Scientist: How does a small helical protein grip a surface where greasy and aromatic side chains sit beside polar and charged ones? That is the problem at this site on a bacterial SCP2 domain-containing protein.

The target sequence is MTAATRAPSAQAWADAFAEASNTDPEIQAHGKYFTCSYLLDATERSYVVEVQSGRVTNVAVDPGPLDVAYDFAIRASAETWRGFGEPVPAPMFHGIWAATFQRDMRLEGKVLVLMQNLRCITRQIELLRVVGAPV

The starting minibinder is SAKRRVREAYDKLVEAIERGESEDELQELLEEYLDAIHDVQDEYYEKHGDGGDPEFARFLRKLYYRAIEFIYVILRLIEERQ

Colleague: In the starting model, the binder's second and third helices lie against a mostly helical patch running from Trp97 to Arg119 of the target, and the binder also reaches a target loop at Tyr33. All the structures and binding outcomes here come from computer prediction, not measurement.

Scientist: Take Ile68→Val, in the binder's third helix. The isoleucine rests against the target's Val111, Leu112 and Met115.

Colleague: That is expected to reduce affinity, so the starting design stays. The mutant has no reliable pose, but valine is one carbon shorter and may leave this hydrophobic patch underfilled.

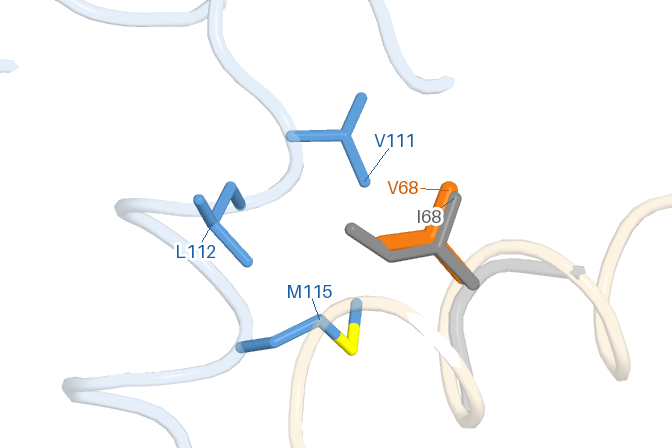
Ile68→Val near target Val111, Leu112 and Met115, with the old side chain gray, the new one orange and target residues blue. The close-ups each come from a single predicted structure, whose polar contacts are dashed; only those that persist from model to model count as bonds in the text.

Scientist: One turn earlier, binder Tyr64 lies on the target's Leu112, Met115 and Gln116. What does Tyr64→Phe do?

Colleague: It is expected to enhance affinity greatly, and becomes the running best. Phenylalanine touches the same three residues, so the contacts alone don't explain the gain. Plausibly the ring does the useful packing, while the hydroxyl costs something to strip of water.

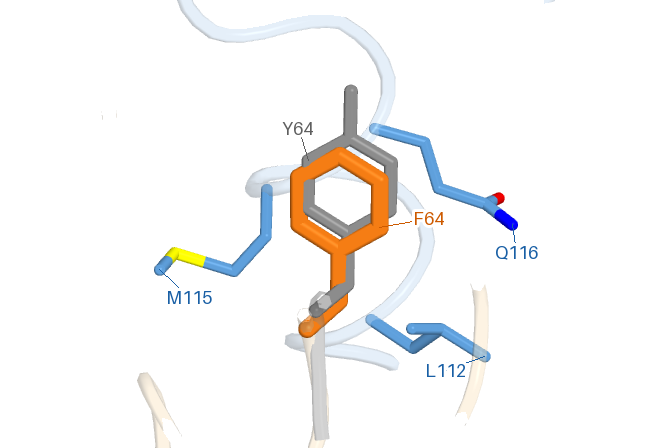
Tyr64→Phe beside target Leu112, Met115 and Gln116.

Scientist: With Phe64 in place, how about Leu30→Arg? That second-helix leucine contacts the target's Trp97 and Phe101.

Colleague: A large reduction in affinity is expected, and no dependable pose emerges. Arginine can stack on aromatic rings, but here its charge probably ends up in a greasy space without a partner.

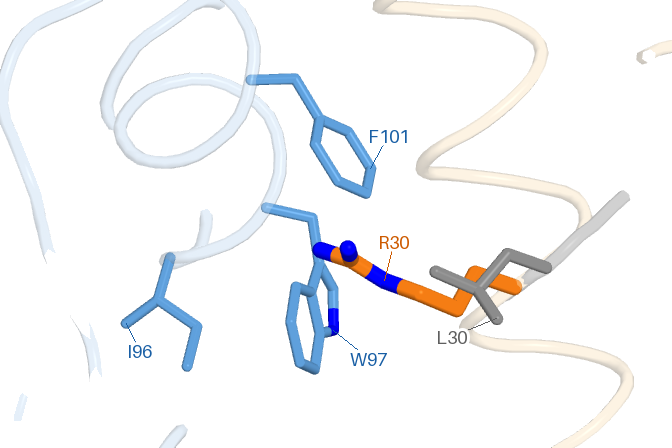
Leu30→Arg, overlaid on the earlier design's pose, with target Ile96, Trp97 and Phe101.

Scientist: Further along that helix, binder Tyr45 leans on the target's Tyr33. And Tyr45→Trp?

Colleague: Expected affinity falls sharply. The model cannot place this mutant with confidence, so I can only suggest that the larger double ring fits poorly beside the target loop.

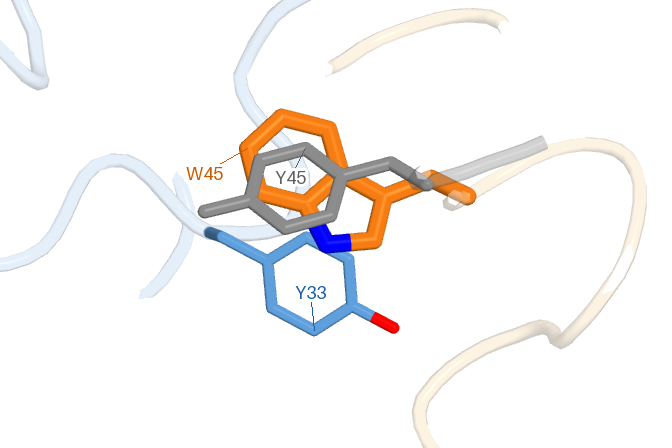
Tyr45→Trp next to target Tyr33.

Scientist: Binder Gln27 touches the target's Trp97, Ala98 and Phe101. What happens with Gln27→Val?

Colleague: Affinity is expected to stay about the same, so glutamine remains. Valine keeps all three contacts, while binder Glu23 picks up target Gln102 and binder Leu34 picks up target Leu118. The glutamine's amide seems dispensable for this packing.

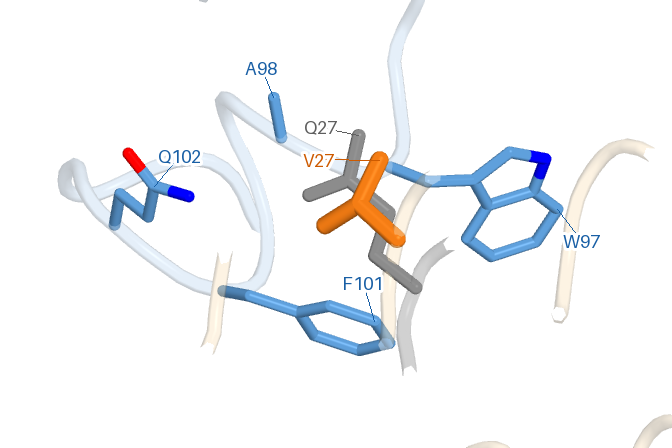
Gln27→Val among target Trp97, Ala98, Phe101 and Gln102.

Scientist: Consider Leu75→Arg, in the third helix, where the leucine meets the target's Phe101.

Colleague: No real change in affinity is expected, and it isn't adopted. Arginine still touches Phe101 and reaches target Arg106, which puts two positive charges close together. Binder Asp24 also loses its hydrogen bond to target Gln102. Perhaps the added packing offsets those costs, or water screens the charges.

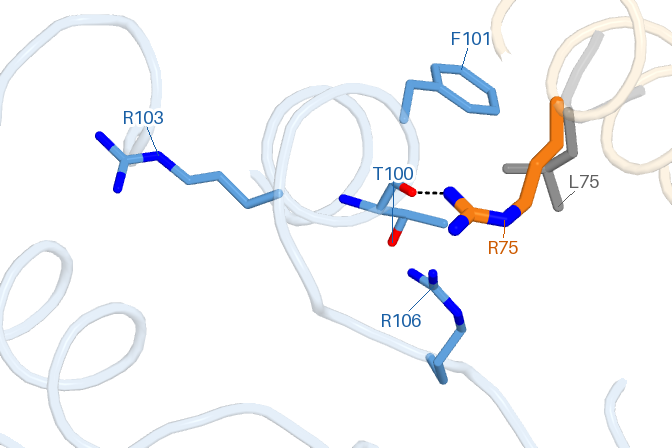
Leu75→Arg with target Thr100, Phe101, Arg103 and Arg106.

Scientist: Back at binder Leu30, against the target's Trp97 and Phe101, what about Leu30→Glu?

Colleague: This is expected to reduce affinity severely, and it gives no trustworthy pose. With both signs of charge faring badly, the likely problem is burying a charge against those rings.

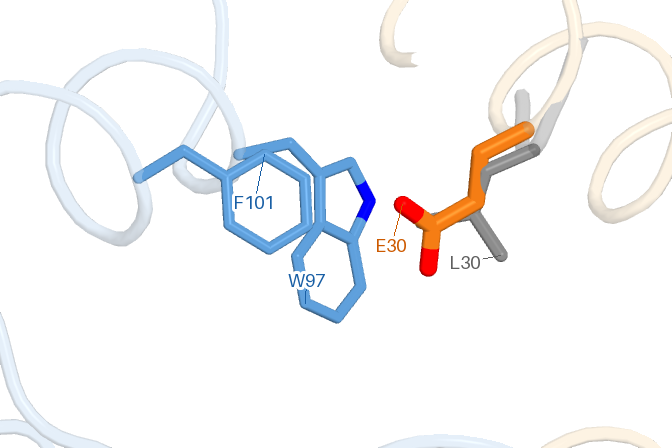
Leu30→Glu, superimposed on the earlier design's pose, with target Trp97 and Phe101.

Scientist: And Leu30→Phe, facing the same two target rings?

Colleague: That substitution is expected to enhance affinity, and it joins Phe64 in the running best. Phenylalanine keeps both contacts. Nearby, binder Leu34 gains target Leu118, while binder Ile71 loses target Phe101. A flat, nonpolar ring probably complements the two aromatics better than leucine does.

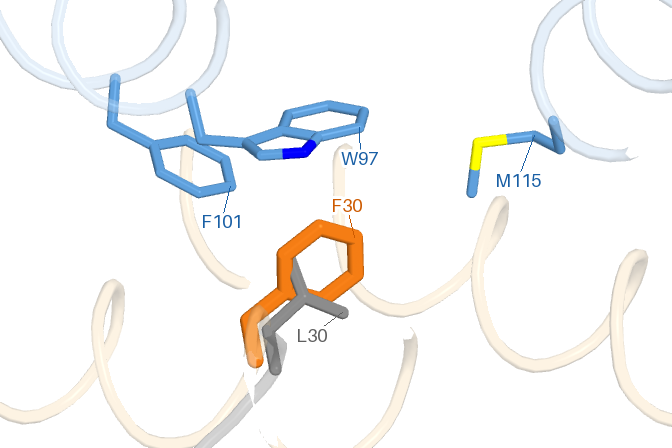
Leu30→Phe beside target Trp97, Phe101 and Met115.

Scientist: With both phenylalanines present, binder Ile68 still touches the target's Val111, Leu112 and Met115. How does Ile68→Val fare on this background?

Colleague: Again it is expected to reduce affinity. Valine retains only Val111, and the binder also loses the contacts of Phe64 with target Leu112 and of Leu34 with target Leu118. Isoleucine's extra carbon seems to help span the patch and keep its neighbours seated.

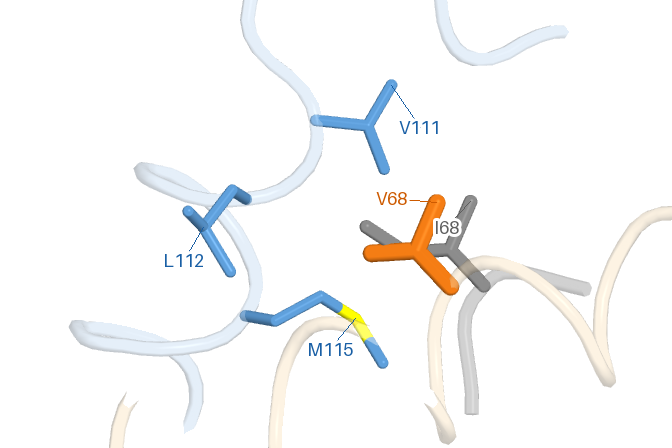
Ile68→Val with target Val111, Leu112 and Met115.

Scientist: Binder Asp35 forms a salt bridge with the target's Arg119, and its backbone hydrogen-bonds to the same residue. What about Asp35→Glu?

Colleague: The expected result is a large reduction in affinity. The salt bridge survives, but the backbone hydrogen bond goes. A longer acid may hold the arginine in a less favorable position, though that small change hardly accounts for so big a drop.

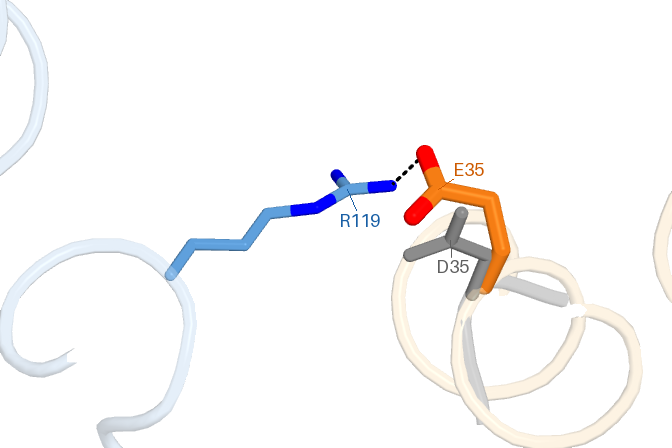
Asp35→Glu facing target Arg119.

Scientist: At one end of the interface, binder Glu23 touches the target's Gln102. Does Glu23→Asn matter?

Colleague: Expected affinity is essentially unchanged, and glutamate stays. Asparagine makes no lasting contact with the target, and binder Leu34 slips off target Leu118. Neither contact appears to contribute much alone.

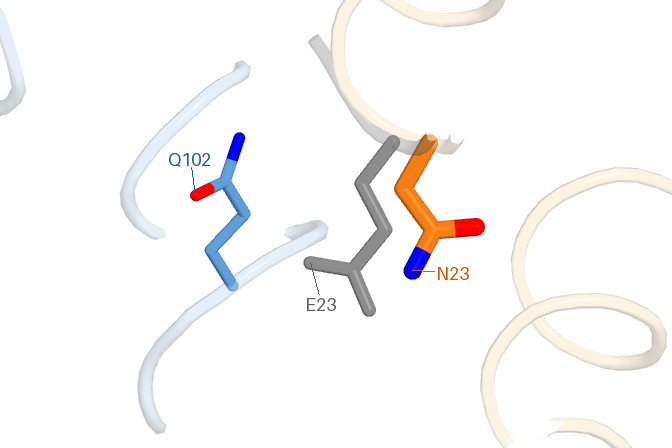
Glu23→Asn near target Gln102.

Scientist: Binder His38 hydrogen-bonds to the backbone of target Met115 and lies against Leu118 and Arg119. What of His38→Tyr?

Colleague: It is expected to reduce affinity. Tyrosine keeps those interactions, and binder Asp50 gains a salt bridge to target Lys32 and a hydrogen bond to target Tyr33. However, binder Asp35 loses both links to Arg119, and binder Leu34 loses Leu118. The bigger ring probably disturbs the arrangement around the arginine.

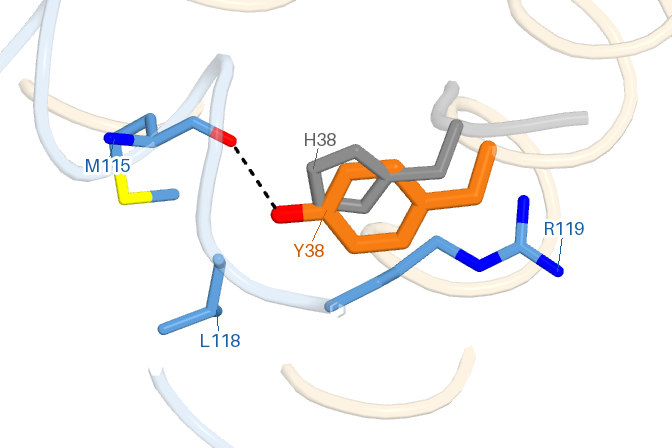
His38→Tyr with target Met115, Leu118 and Arg119.

Scientist: In the third helix, Ile71 contacts the target's Trp97 and Met115. How does Ile71→Tyr compare?

Colleague: The two are about level in expected affinity, so isoleucine is kept. Tyrosine touches target Trp97, Thr100, Phe101 and Leu107, hydrogen-bonds to Thr100, and gives up Met115. Binder Leu75 gains target Arg106, while binder Leu34 loses target Leu118. There seems to be room for a ring, but the new contacts may only compensate for the old.

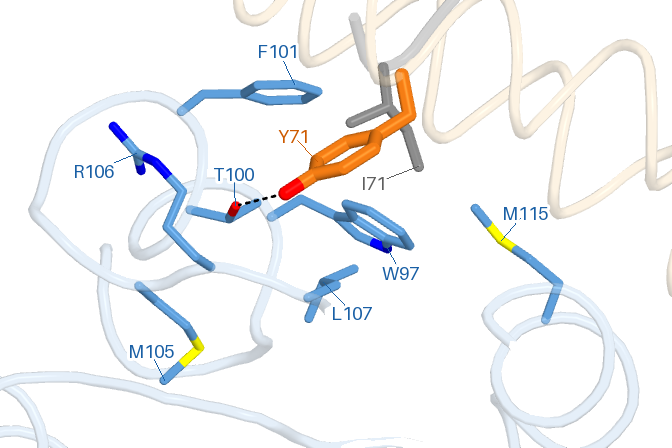
Ile71→Tyr surrounded by target Trp97, Thr100, Phe101, Leu107 and Met115.

Scientist: What about Ile68→Thr, where the isoleucine spans the target's Val111, Leu112 and Met115?

Colleague: Affinity is expected to drop. Like valine, threonine reaches only Val111, and binder Phe64 comes off Leu112. Binder Asp35 also loses both links to target Arg119. The shorter reach is the likely shared cause, since valine suffers without carrying a hydroxyl.

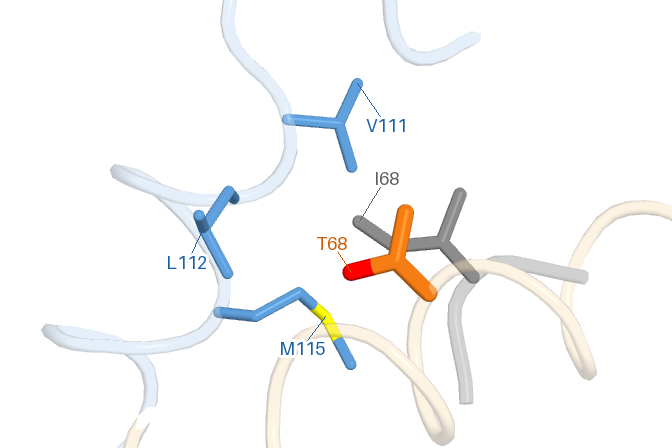
Ile68→Thr beside target Val111, Leu112 and Met115.

Scientist: Binder Gln41 hydrogen-bonds to the backbone of the target's Gln116. And Gln41→Asn?

Colleague: That is expected to reduce affinity substantially. Asparagine still bonds to Gln116, but no longer to its backbone, and the binder shifts. Binder Gln27 leaves target Trp97 and Ala98 for Met92 and Phe93, binder Phe30 also meets Phe93, and binder Asp24 loses its bond to target Gln102. Glutamine's length may help set the helix's position.

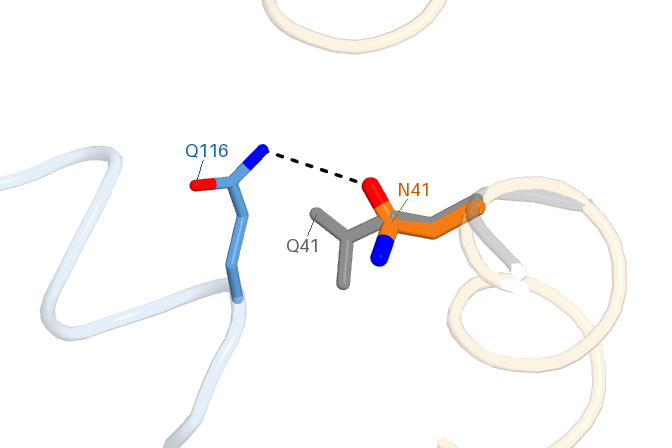
Gln41→Asn near target Gln116, with the old binder overlaid on the new pose.

Scientist: In the loop between the binder's second and third helices, Asp50 touches the target's Tyr33. What does Asp50→Tyr do?

Colleague: A steep reduction in affinity is expected. Tyrosine still touches Tyr33, so the contacts offer no explanation. Aspartate often stabilizes turns, and that might be what is lost.

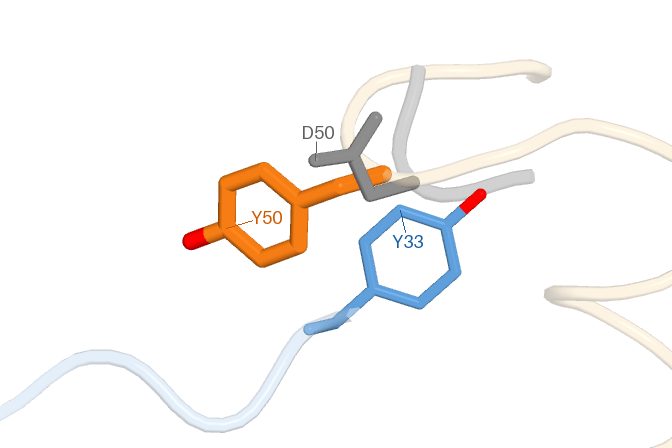
Asp50→Tyr next to target Tyr33.

Scientist: Binder Phe30 sits against the target's Trp97 and Phe101. How about Phe30→Trp?

Colleague: This is expected to reduce affinity markedly, and the pose becomes uncertain. Together with the other substitutions here, it suggests a nonpolar space that takes leucine, prefers phenylalanine and cannot accommodate tryptophan.

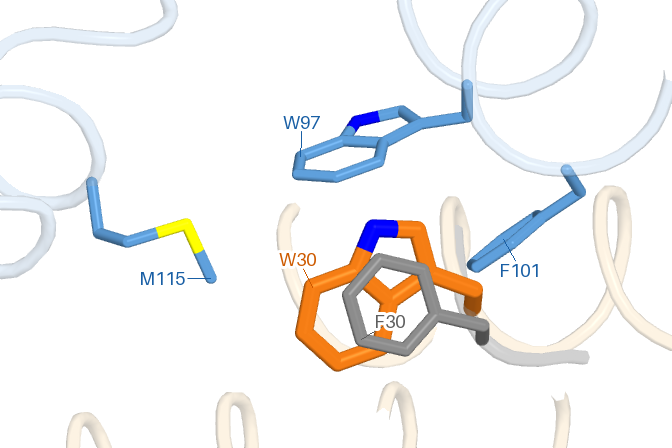
Phe30→Trp, placed on the earlier design's pose, with target Trp97, Phe101 and Met115.

Scientist: Binder Leu34, in the second helix, contacts the target's Trp97, Met115 and Leu118. What follows from Leu34→Pro?

Colleague: Expected affinity is far lower, with no convincing pose. Proline lacks the backbone NH that a helix uses for hydrogen bonding, and it lacks leucine's reach. This mutant cannot separate a distorted helix from lost packing.

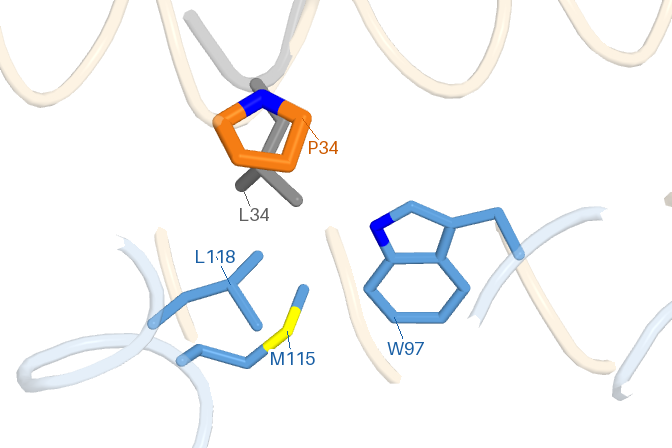
Leu34→Pro, overlaid on the earlier design's pose, with target Trp97, Met115 and Leu118.

Scientist: And Phe64→Ile, where the binder's ring covers the target's Leu112, Met115 and Gln116?

Colleague: That is expected to reduce affinity greatly. Isoleucine keeps Met115 and Gln116 but misses Leu112, and binder Leu34 loses target Leu118. Being hydrophobic is apparently not enough. Given the tyrosine result, the position seems to suit a ring's reach without a polar tip.

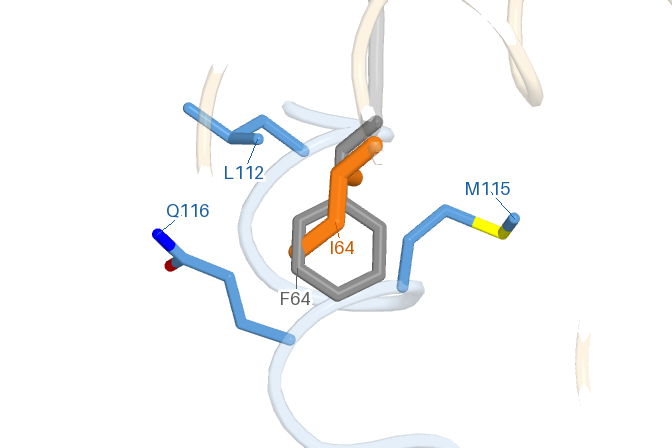
Phe64→Ile with target Leu112, Met115 and Gln116.

Scientist: Which design comes out best overall?

Colleague: The one carrying Leu30→Phe/Tyr64→Phe. Its interface is predicted with confidence, and its expected affinity is far above that of the starting design.

Its sequence is SAKRRVREAYDKLVEAIERGESEDELQELFEEYLDAIHDVQDEYYEKHGDGGDPEFARFLRKLFYRAIEFIYVILRLIEERQ

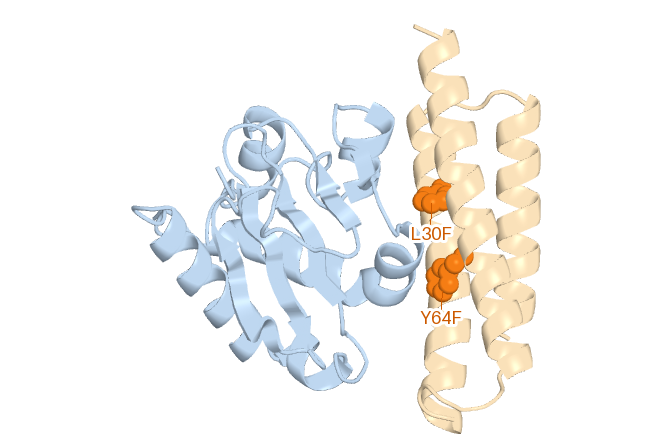
The final complex, with the target pale blue, the binder pale orange and the side chains that differ from the start as orange spheres.

Scientist: So what does this target want from a binder?

Colleague: The predictions favor closely fitted nonpolar side chains at the centre. That means phenylalanine at binder position 30 against target Trp97 and Phe101, phenylalanine at 64 over target Leu112 and Met115, and isoleucine at 68 reaching across to target Val111, with Leu34 in an unbroken helix.

Around that core, they favor polar residues of particular lengths. Binder Asp35 and His38 meet target Arg119, which also pairs with the binder's untested Asp39 and Asp42, while binder Gln41 reaches the backbone of target Gln116. Binder Tyr45 and Asp50 are best retained beside target Tyr33. Binder positions 23, 27, 71 and 75 each tolerate the one substitution tried, without benefit.

The predictions disfavor a charge or tryptophan at binder position 30, proline at 34, tyrosine or isoleucine at 64, shorter side chains at 41 and 68, and larger ones at 35, 38, 45 and 50.